Side-Chain Requirements of a Minibinder Against a Hyphomicrobiales Endonuclease

The site on this endonuclease from Hyphomicrobiales posed a problem of mixed chemistry. Its helices presented a long stretch of leucine, isoleucine and phenylalanine, bordered by arginines and other polar residues. A binder had to shield the nonpolar surface from water while leaving the neighbouring charges either solvated or suitably paired.

The target sequence, possibly a single domain of the enzyme, was: MAEDYSPNLFSDAPVRRRRSAAIVDPLGYKIVSVRLRLAEFESFSEQLLTLGLTSNLALRIAVRRIAGFLEIDAYTRQDLQEITSSIGQIADALNDMSRIASRDGRVDIERFESHRQQFGQEFAALDALLRTILNVSRRRQDGRRLLQESER

The starting design, a 63-residue minibinder with two helices, was: MKVDENFSDEEIDEVIKELKEEFEKLDPDEKVEVLDIIAPYIKTLIKLRKILKRAVEILEELQ

Predicted starting complex, target first:
């Protein structure tokens, strides 16, 4: 394969699939219809309530786990969101201070340095989490390769 | 002006470069899956790098 990724990997364009645009979208979805016995559905629904999941999301997670795809749990996703929100708030504060400095020629240097340090700390936390996600994916890739090498 | 602590502009660029290199090592099907998960956070990193760079430039102009 000559190319390993989409040309828009680091752009503002949406990276998630398109559901409504075209039937032949290679990143699109397939719909699967299944029959469940009433007792199966009721037991599944009770588990969904305790887990806080919708049935669509839970089924997608189960299919992905069976297929061996990467999953991140809800706690990791929440941590990523909280770190990103904190970084966004710090960036907004720095942007506001920059706007005032450009207009008035004055900046609270101690406050600026405090926000810069907070930004660096949250950036390091985000970097560590993203590397963890990439490491889990590589370990699964390595495991698949080892299994293939052990075939007879 | 010395850039204190965890990340200078050059260190942030190096982190982004390293993350991109690790991403490019993934198989194509895993790239699509991982991209779906991490892309919003990568975009956040790039945006915040621009904001930090602009703020440092303004601070240096006021010195």

All structures and outcomes described here were predicted by computation, and none was measured in an experiment. Each variant was made from, and compared with, the best design available at that point, termed the parent sequence. Replacements always refer to binder residues.

1. Asp36→His, Ala39→Leu and Ala55→Asn together weakened predicted binding and were discarded. All lay in the second helix, where only Ala55 had made a steady contact, with target Phe112. The variant could not be placed reliably on the target. A larger, polar amide may have been ill suited to the space beside that aromatic ring, although the three effects could not be separated.

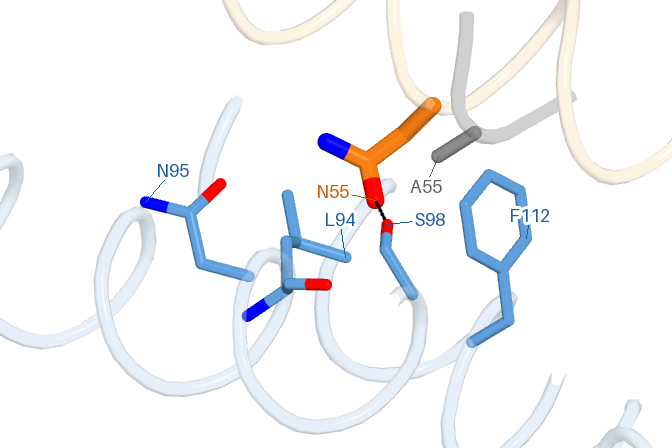
Ala55→Asn is shown with target Leu94, Asn95, Ser98 and Phe112, with the old side chain in gray, the new one in orange and target residues in blue. These views use one predicted model apiece and draw its polar contacts as dashes; the text follows the consensus of the predictions, so the two can differ.

2. Ile38→Val left predicted binding about the same, and the parent sequence was retained. From the second helix, isoleucine had reached target Leu130 and Ile133, whereas valine, shorter by one carbon, kept only Leu130. Binder Ile42 gained a contact with target Leu9, and binder Glu30 lost its salt bridge to target Arg144. The position appeared to tolerate a slightly smaller hydrophobic group.

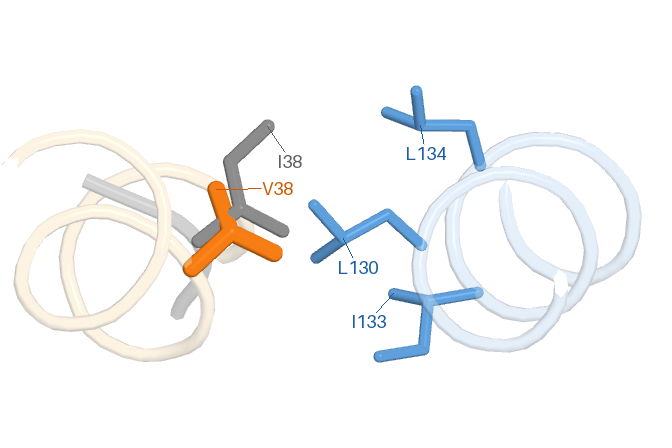
Ile38→Val is shown with target Leu130, Ile133 and Leu134.

3. The variant carrying Asp9→Pro and Leu48→Gly scored above the parent sequence, and both replacements were carried forward. Position 9, early in the first helix, had no steady target contact in either form. Leu48, in the second helix, had rested against target Ile87, Ala91 and Phe119, while glycine only grazed Phe119. Contacts appeared between binder Thr44 and target Ile87, and between binder Leu59 and target Ile109. Removing bulk may have let the helix settle differently, or proline may have stabilised the start of its helix, but neither replacement was tested alone.

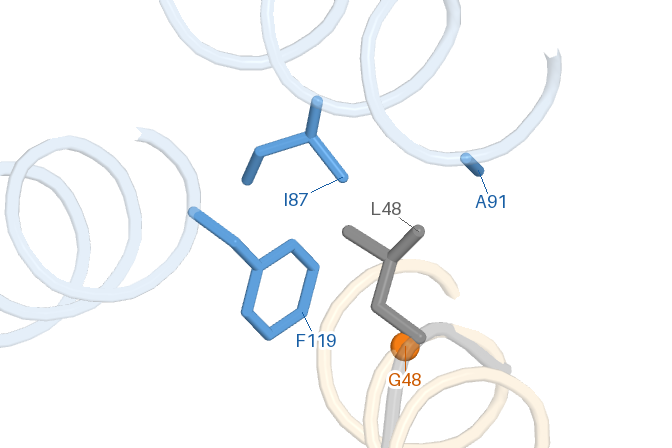
Leu48→Gly is shown with target Ile87, Ala91 and Phe119.

4. Glu33→Arg with Ile51→Asn was predicted to be very harmful, and neither was kept. In the second helix, Glu33 had formed a salt bridge with target Arg64 and touched target Phe69, while Ile51 had covered target Ala91 and Leu94. No dependable bound arrangement emerged for the variant. Placing a positive charge near an arginine and setting an amide against nonpolar surface were both plausible causes.

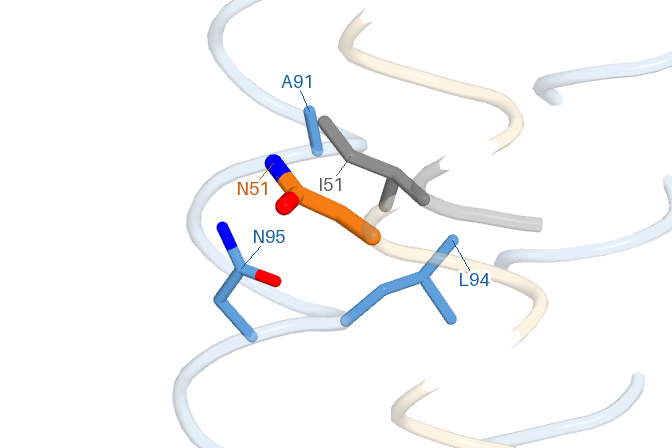
Ile51→Asn is shown with target Ala91, Leu94 and Asn95, with the variant laid onto the earlier design's pose.

5. Ile37→Phe scored about level with the parent sequence and was not adopted. Isoleucine at this second-helix position had touched target Leu70, whereas the ring reached target Ile72, Arg77, Leu80 and Ile133. The broader contact brought no net benefit, perhaps because the salt bridge between binder Glu33 and target Arg64 was lost at the same time.

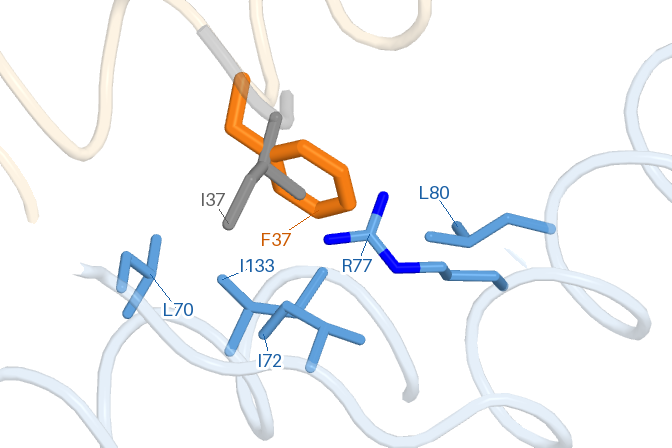
Ile37→Phe is shown among target Leu70, Ile72, Arg77, Leu80 and Ile133.

6. Leu19→Glu was predicted to be harmless but offered no gain, so leucine remained. The glutamate preserved the first helix's contact with target Leu130, presumably through its methylene groups, while bringing a like charge near target Asp127. Among several other shifts, binder Glu33 gained a salt bridge to target Arg140, which may have offset the repulsion.

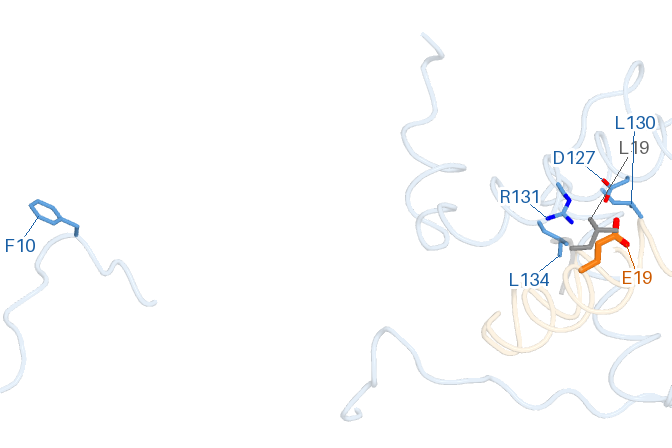
Leu19→Glu is shown with target Phe10, Asp127, Leu130, Arg131 and Leu134.

7. With Leu52→Val, predicted binding was essentially unchanged, and the parent sequence stood. Leucine had extended from the second helix to target Arg116 and Phe119, and valine met only Phe119. Keeping a nonpolar group against the aromatic ring seemed sufficient, although a new salt bridge between binder Glu33 and target Arg140 could also have compensated.

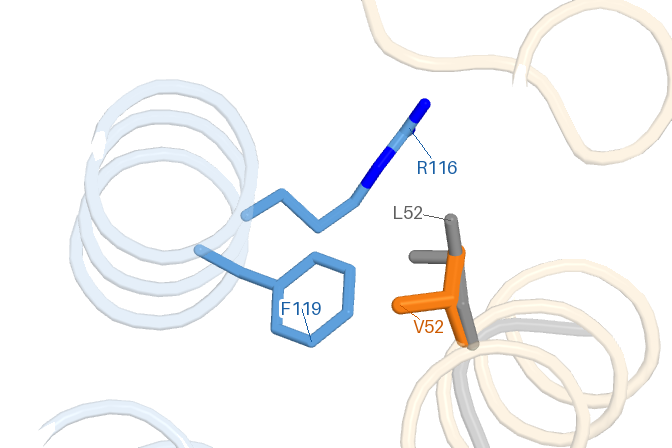
Leu52→Val is shown beside target Arg116 and Phe119.

8. Asp27→Leu was predicted to be neutral and was not retained. In the loop between the helices, aspartate had lain against target Gln141 and shared a backbone hydrogen bond with it. Leucine kept the contact without the bond, which suggested that neither this bond nor the negative charge was essential.

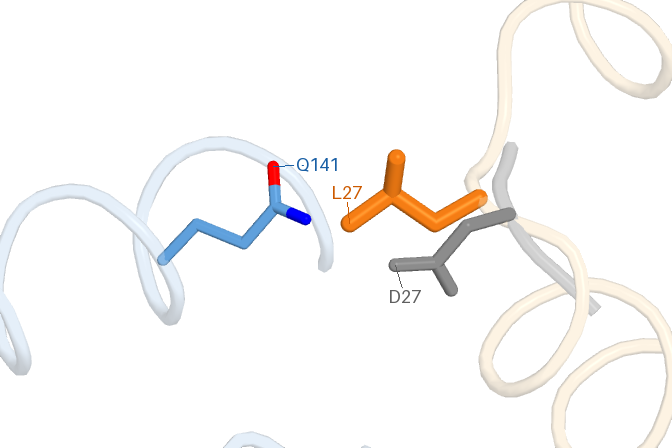
Asp27→Leu is shown beside target Gln141.

9. Combining Leu19→Val with Ala55→Gln made predicted binding much weaker, and the pair was rejected. Leu19 had contacted target Leu130 and Ala55 target Phe112, but the variant's placement was too uncertain to assign contacts. For a second time, an amide at position 55 accompanied a loss, consistent with a preference for a small, nonpolar residue. Valine, which favors helices less than leucine does, may also have contributed.

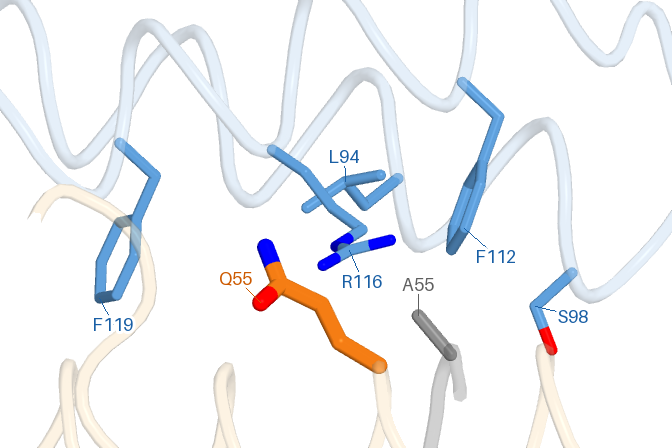
Ala55→Gln is shown with target Leu94, Ser98, Phe112, Arg116 and Phe119.

10. Val34→Pro was predicted to be helpful and entered the parent sequence. Valine had made only glancing contact with target Leu70, Leu134 and Ser137, whereas proline sat against Ser137. The gain came despite the loss of a hydrogen bond from binder Glu30 to that serine and of a contact from binder Glu33 to target Phe69. Proline usually disturbs helices, but near the beginning of the second helix its rigid ring may have favored a local shape that suited the target.

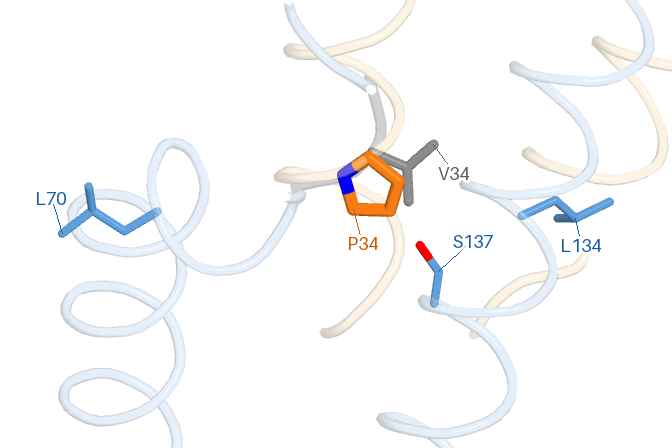
Val34→Pro is shown with target Leu70, Leu134 and Ser137.

11. Val32→Lys, Leu35→Ala and Leu59→Val together gave much stronger predicted binding, and all three were carried forward. Positions 32 and 35 of the second helix had lacked steady partners, but Lys32 now met target Asp4 and Ala35 met target Tyr5. At the far end, position 59 exchanged target Ile109 for Val107 and kept Phe112, which binder Ala55 no longer touched. Binder Phe23 and Ile38 also gained contacts with target Leu9, and binder Lys50 formed a salt bridge with target Asp12. The smaller alanine may have made room for the target's N-terminal segment, with lysine complementing its acidity, but the gain could be assigned only to the set.

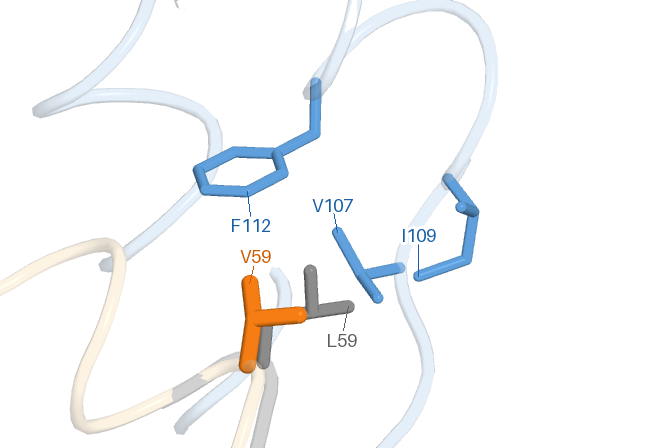
Leu59→Val is shown with target Val107, Ile109 and Phe112, with the old binder laid onto the new pose.

12. Leu26→Gly scored far below the parent sequence, and leucine was kept. From the connecting loop, Leu26 had lain against target Ser137, Arg138 and Gln141, and with glycine no reliable complex was predicted. Leucine probably covered the aliphatic portions of these polar residues, and glycine would both remove that cover and loosen the loop. Here the loss was attributable to a single position.

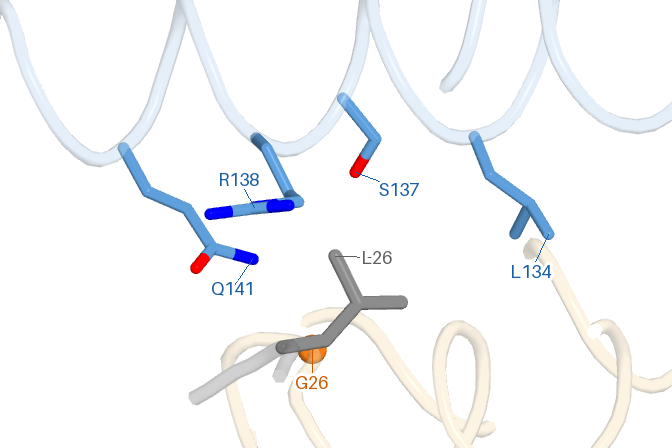
Leu26→Gly is shown with target Leu134, Ser137, Arg138 and Gln141.

13. Val15→Ala, Lys32→Val and Leu45→Tyr were jointly predicted to be very harmful and were set aside. Val15, in the first helix, had touched target Asp127, Lys32 had touched target Asp4, and Leu45, midway along the second helix, had nestled against target Phe123 and Leu126. The variant had no trustworthy binding geometry. Tyrosine may have been too bulky or polar for that hydrophobic patch, though shortening residue 15 or reverting residue 32 could also have mattered.

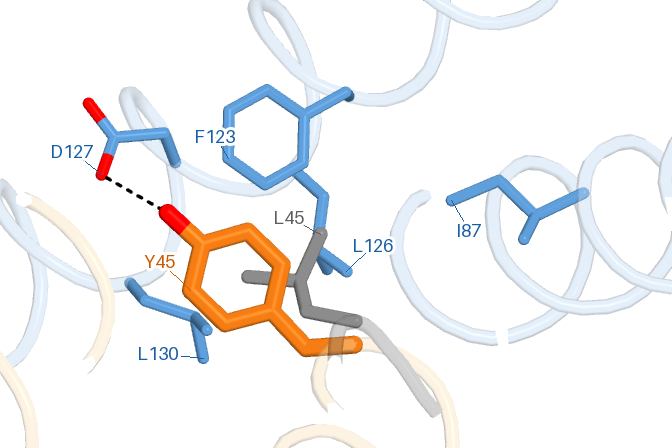
Leu45→Tyr is shown among target Ile87, Phe123, Leu126, Asp127 and Leu130.

14. After Glu18→Met, Glu30→Arg and Ala35→Gly, predicted binding was much weaker, and the parent sequence was unchanged. Glu18 in the first helix had paired with target Arg131, Glu30 in the second had engaged target Gln141 and Arg144, and Ala35 had touched target Tyr5. None of the new residues held a steady contact, and the binder shifted on the target. Losing two salt bridges to a basic surface was a likely contributor, and glycine may additionally have destabilised the helix.

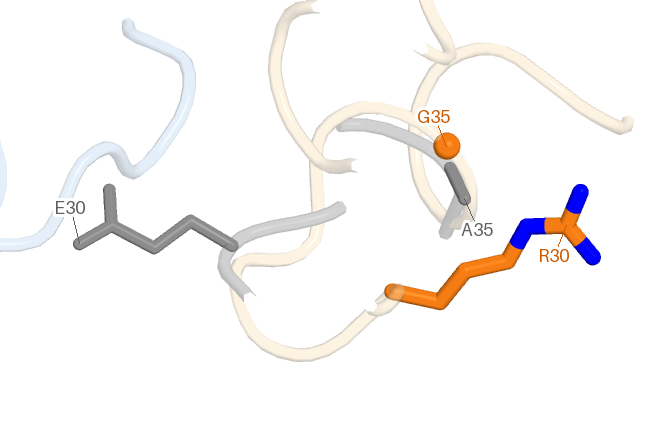
Glu30→Arg and Ala35→Gly are shown with the old binder laid onto the new pose and no target residue near enough to draw.

15. Glu5→Gly weakened predicted binding and was dropped. The glutamate, in the binder's N-terminal loop, had no steady partner, and glycine merely brushed target Arg116, Gln117, Gly120 and Gln121. Farther away, binder Phe23 lost target Tyr5 and Leu9, and binder Lys31 also lost that tyrosine. The local contacts did not explain the outcome, although added flexibility or these distant losses might have contributed.

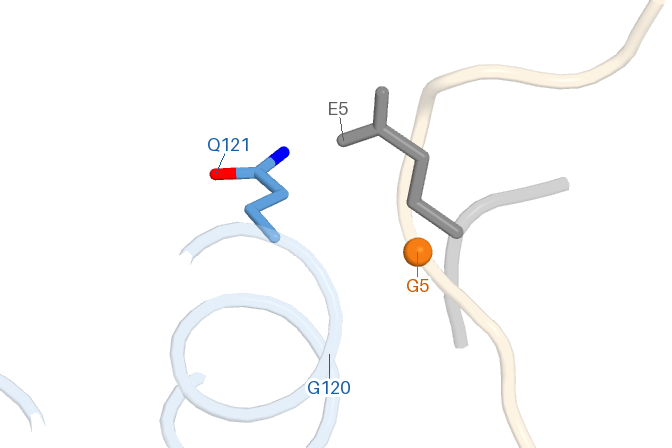
Glu5→Gly is shown near target Gly120 and Gln121.

16. Ile16→Leu scored above the parent sequence and was incorporated. Both isomers, in the first helix, made only marginal contact with target Phe10, so the contacts offered no explanation. The greater helical propensity of leucine was one possible reason.

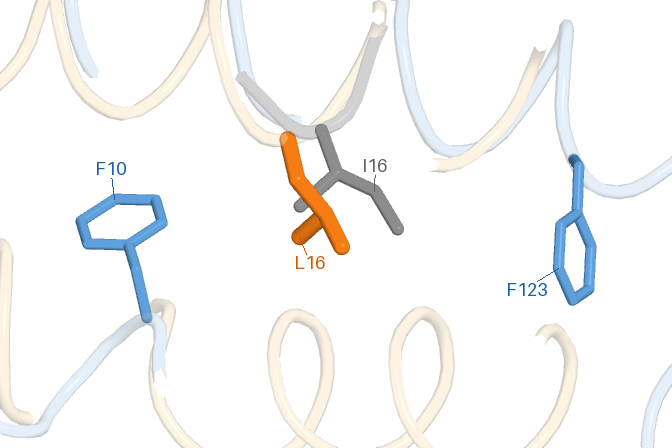
Ile16→Leu is shown with target Phe10 and Phe123.

17. Lys50→Asn made no appreciable difference to predicted binding, and lysine stayed. The salt bridge from this second-helix position to target Asp12 became a hydrogen bond, while binder Phe7 and Ile58 gained contacts with target Arg116 and Ala101, respectively. A neutral polar partner for the aspartate appeared adequate.

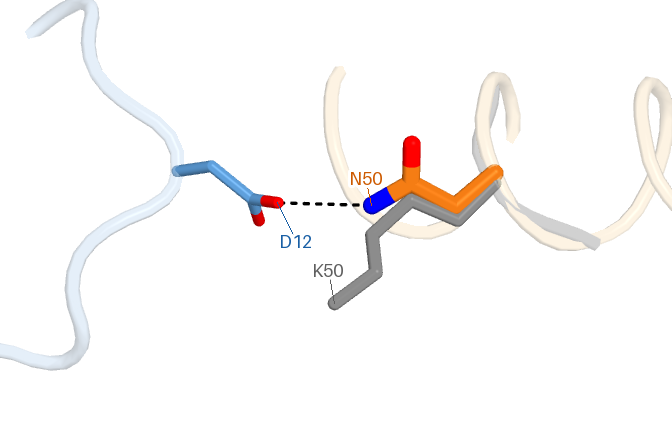
Lys50→Asn is shown beside target Asp12.

18. The combination of Phe7→Tyr, Glu30→Thr and Lys47→Arg scored below the parent sequence and was not kept. In the binder's N-terminal loop, tyrosine retained target Gly120 and Phe123 and added Ala124, but lost Phe119 and the backbone hydrogen bond to Arg116. Thr30 made hydrogen bonds to target Gln141 and Arg144 in place of the salt bridge to Arg144. Arg47 paired with target Asp92, where lysine had made no steady contact. This new ion pair apparently did not outweigh the other changes, which included contacts lost by binder Met1 and Val3.

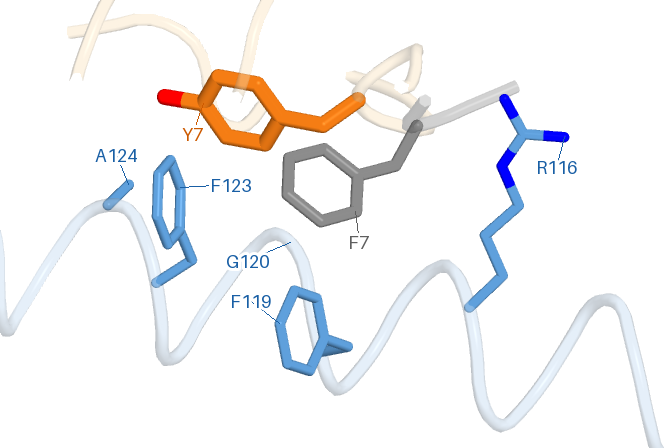
Phe7→Tyr is shown with target Arg116, Phe119, Gly120, Phe123 and Ala124.

The best design overall was variant 16, whose predicted binding was much stronger than that of the starting design and whose interface was modelled with confidence. It carried Asp9→Pro, Ile16→Leu, Val32→Lys, Val34→Pro, Leu35→Ala, Leu48→Gly and Leu59→Val.

Its sequence was: MKVDENFSPEEIDEVLKELKEEFEKLDPDEKKEPADIIAPYIKTLIKGRKILKRAVEIVEELQ

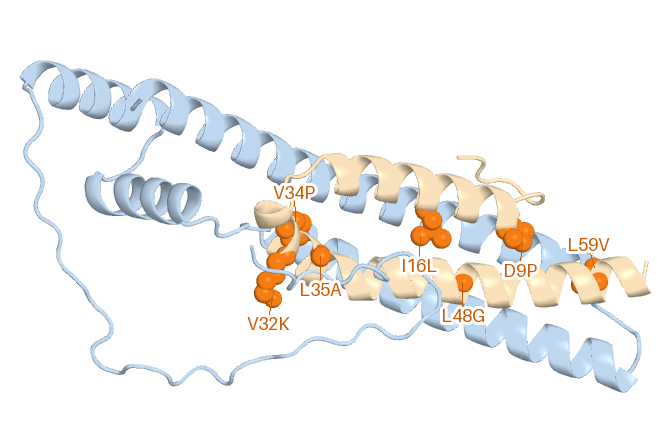
The whole final complex is shown with the target in pale blue, the binder in pale orange and the side chains that differ from the start as orange spheres.

Taken together, the predictions favored a long hydrophobic face on the binder. Its Phe7, Ile12, Leu19, Ile38, Tyr41, Leu45 and Leu52 covered the target's nonpolar residues from Phe119 to Ile133, while binder Ile51 met target Ala91, and binder Val59 and Leu62 met target Val107. Binder Phe23, Ile42 and Ile46 supplied further nonpolar surface for the target's N-terminal segment. Along the basic border, binder Glu18, Glu22, Glu30 and Glu33 paired with target Arg131, Arg138, Arg144 and Arg140, respectively. Single replacements supported leucine at binder positions 16 and 26, proline at 34 and glutamate over glycine at 5. Pro9 with Gly48, and Lys32 with Ala35 and Val59, were favored only as sets, and binder positions 19, 27, 37, 38, 50 and 52 each tolerated an alternative without benefit.

The predictions argued most directly against glycine at binder position 26 and, less strongly, at position 5. With less certainty, because the replacements came in combination, they also disfavored removing or reversing the negative charges at positions 18, 30 and 33, introducing amides at 51 or 55, and placing tyrosine at 7 or 45.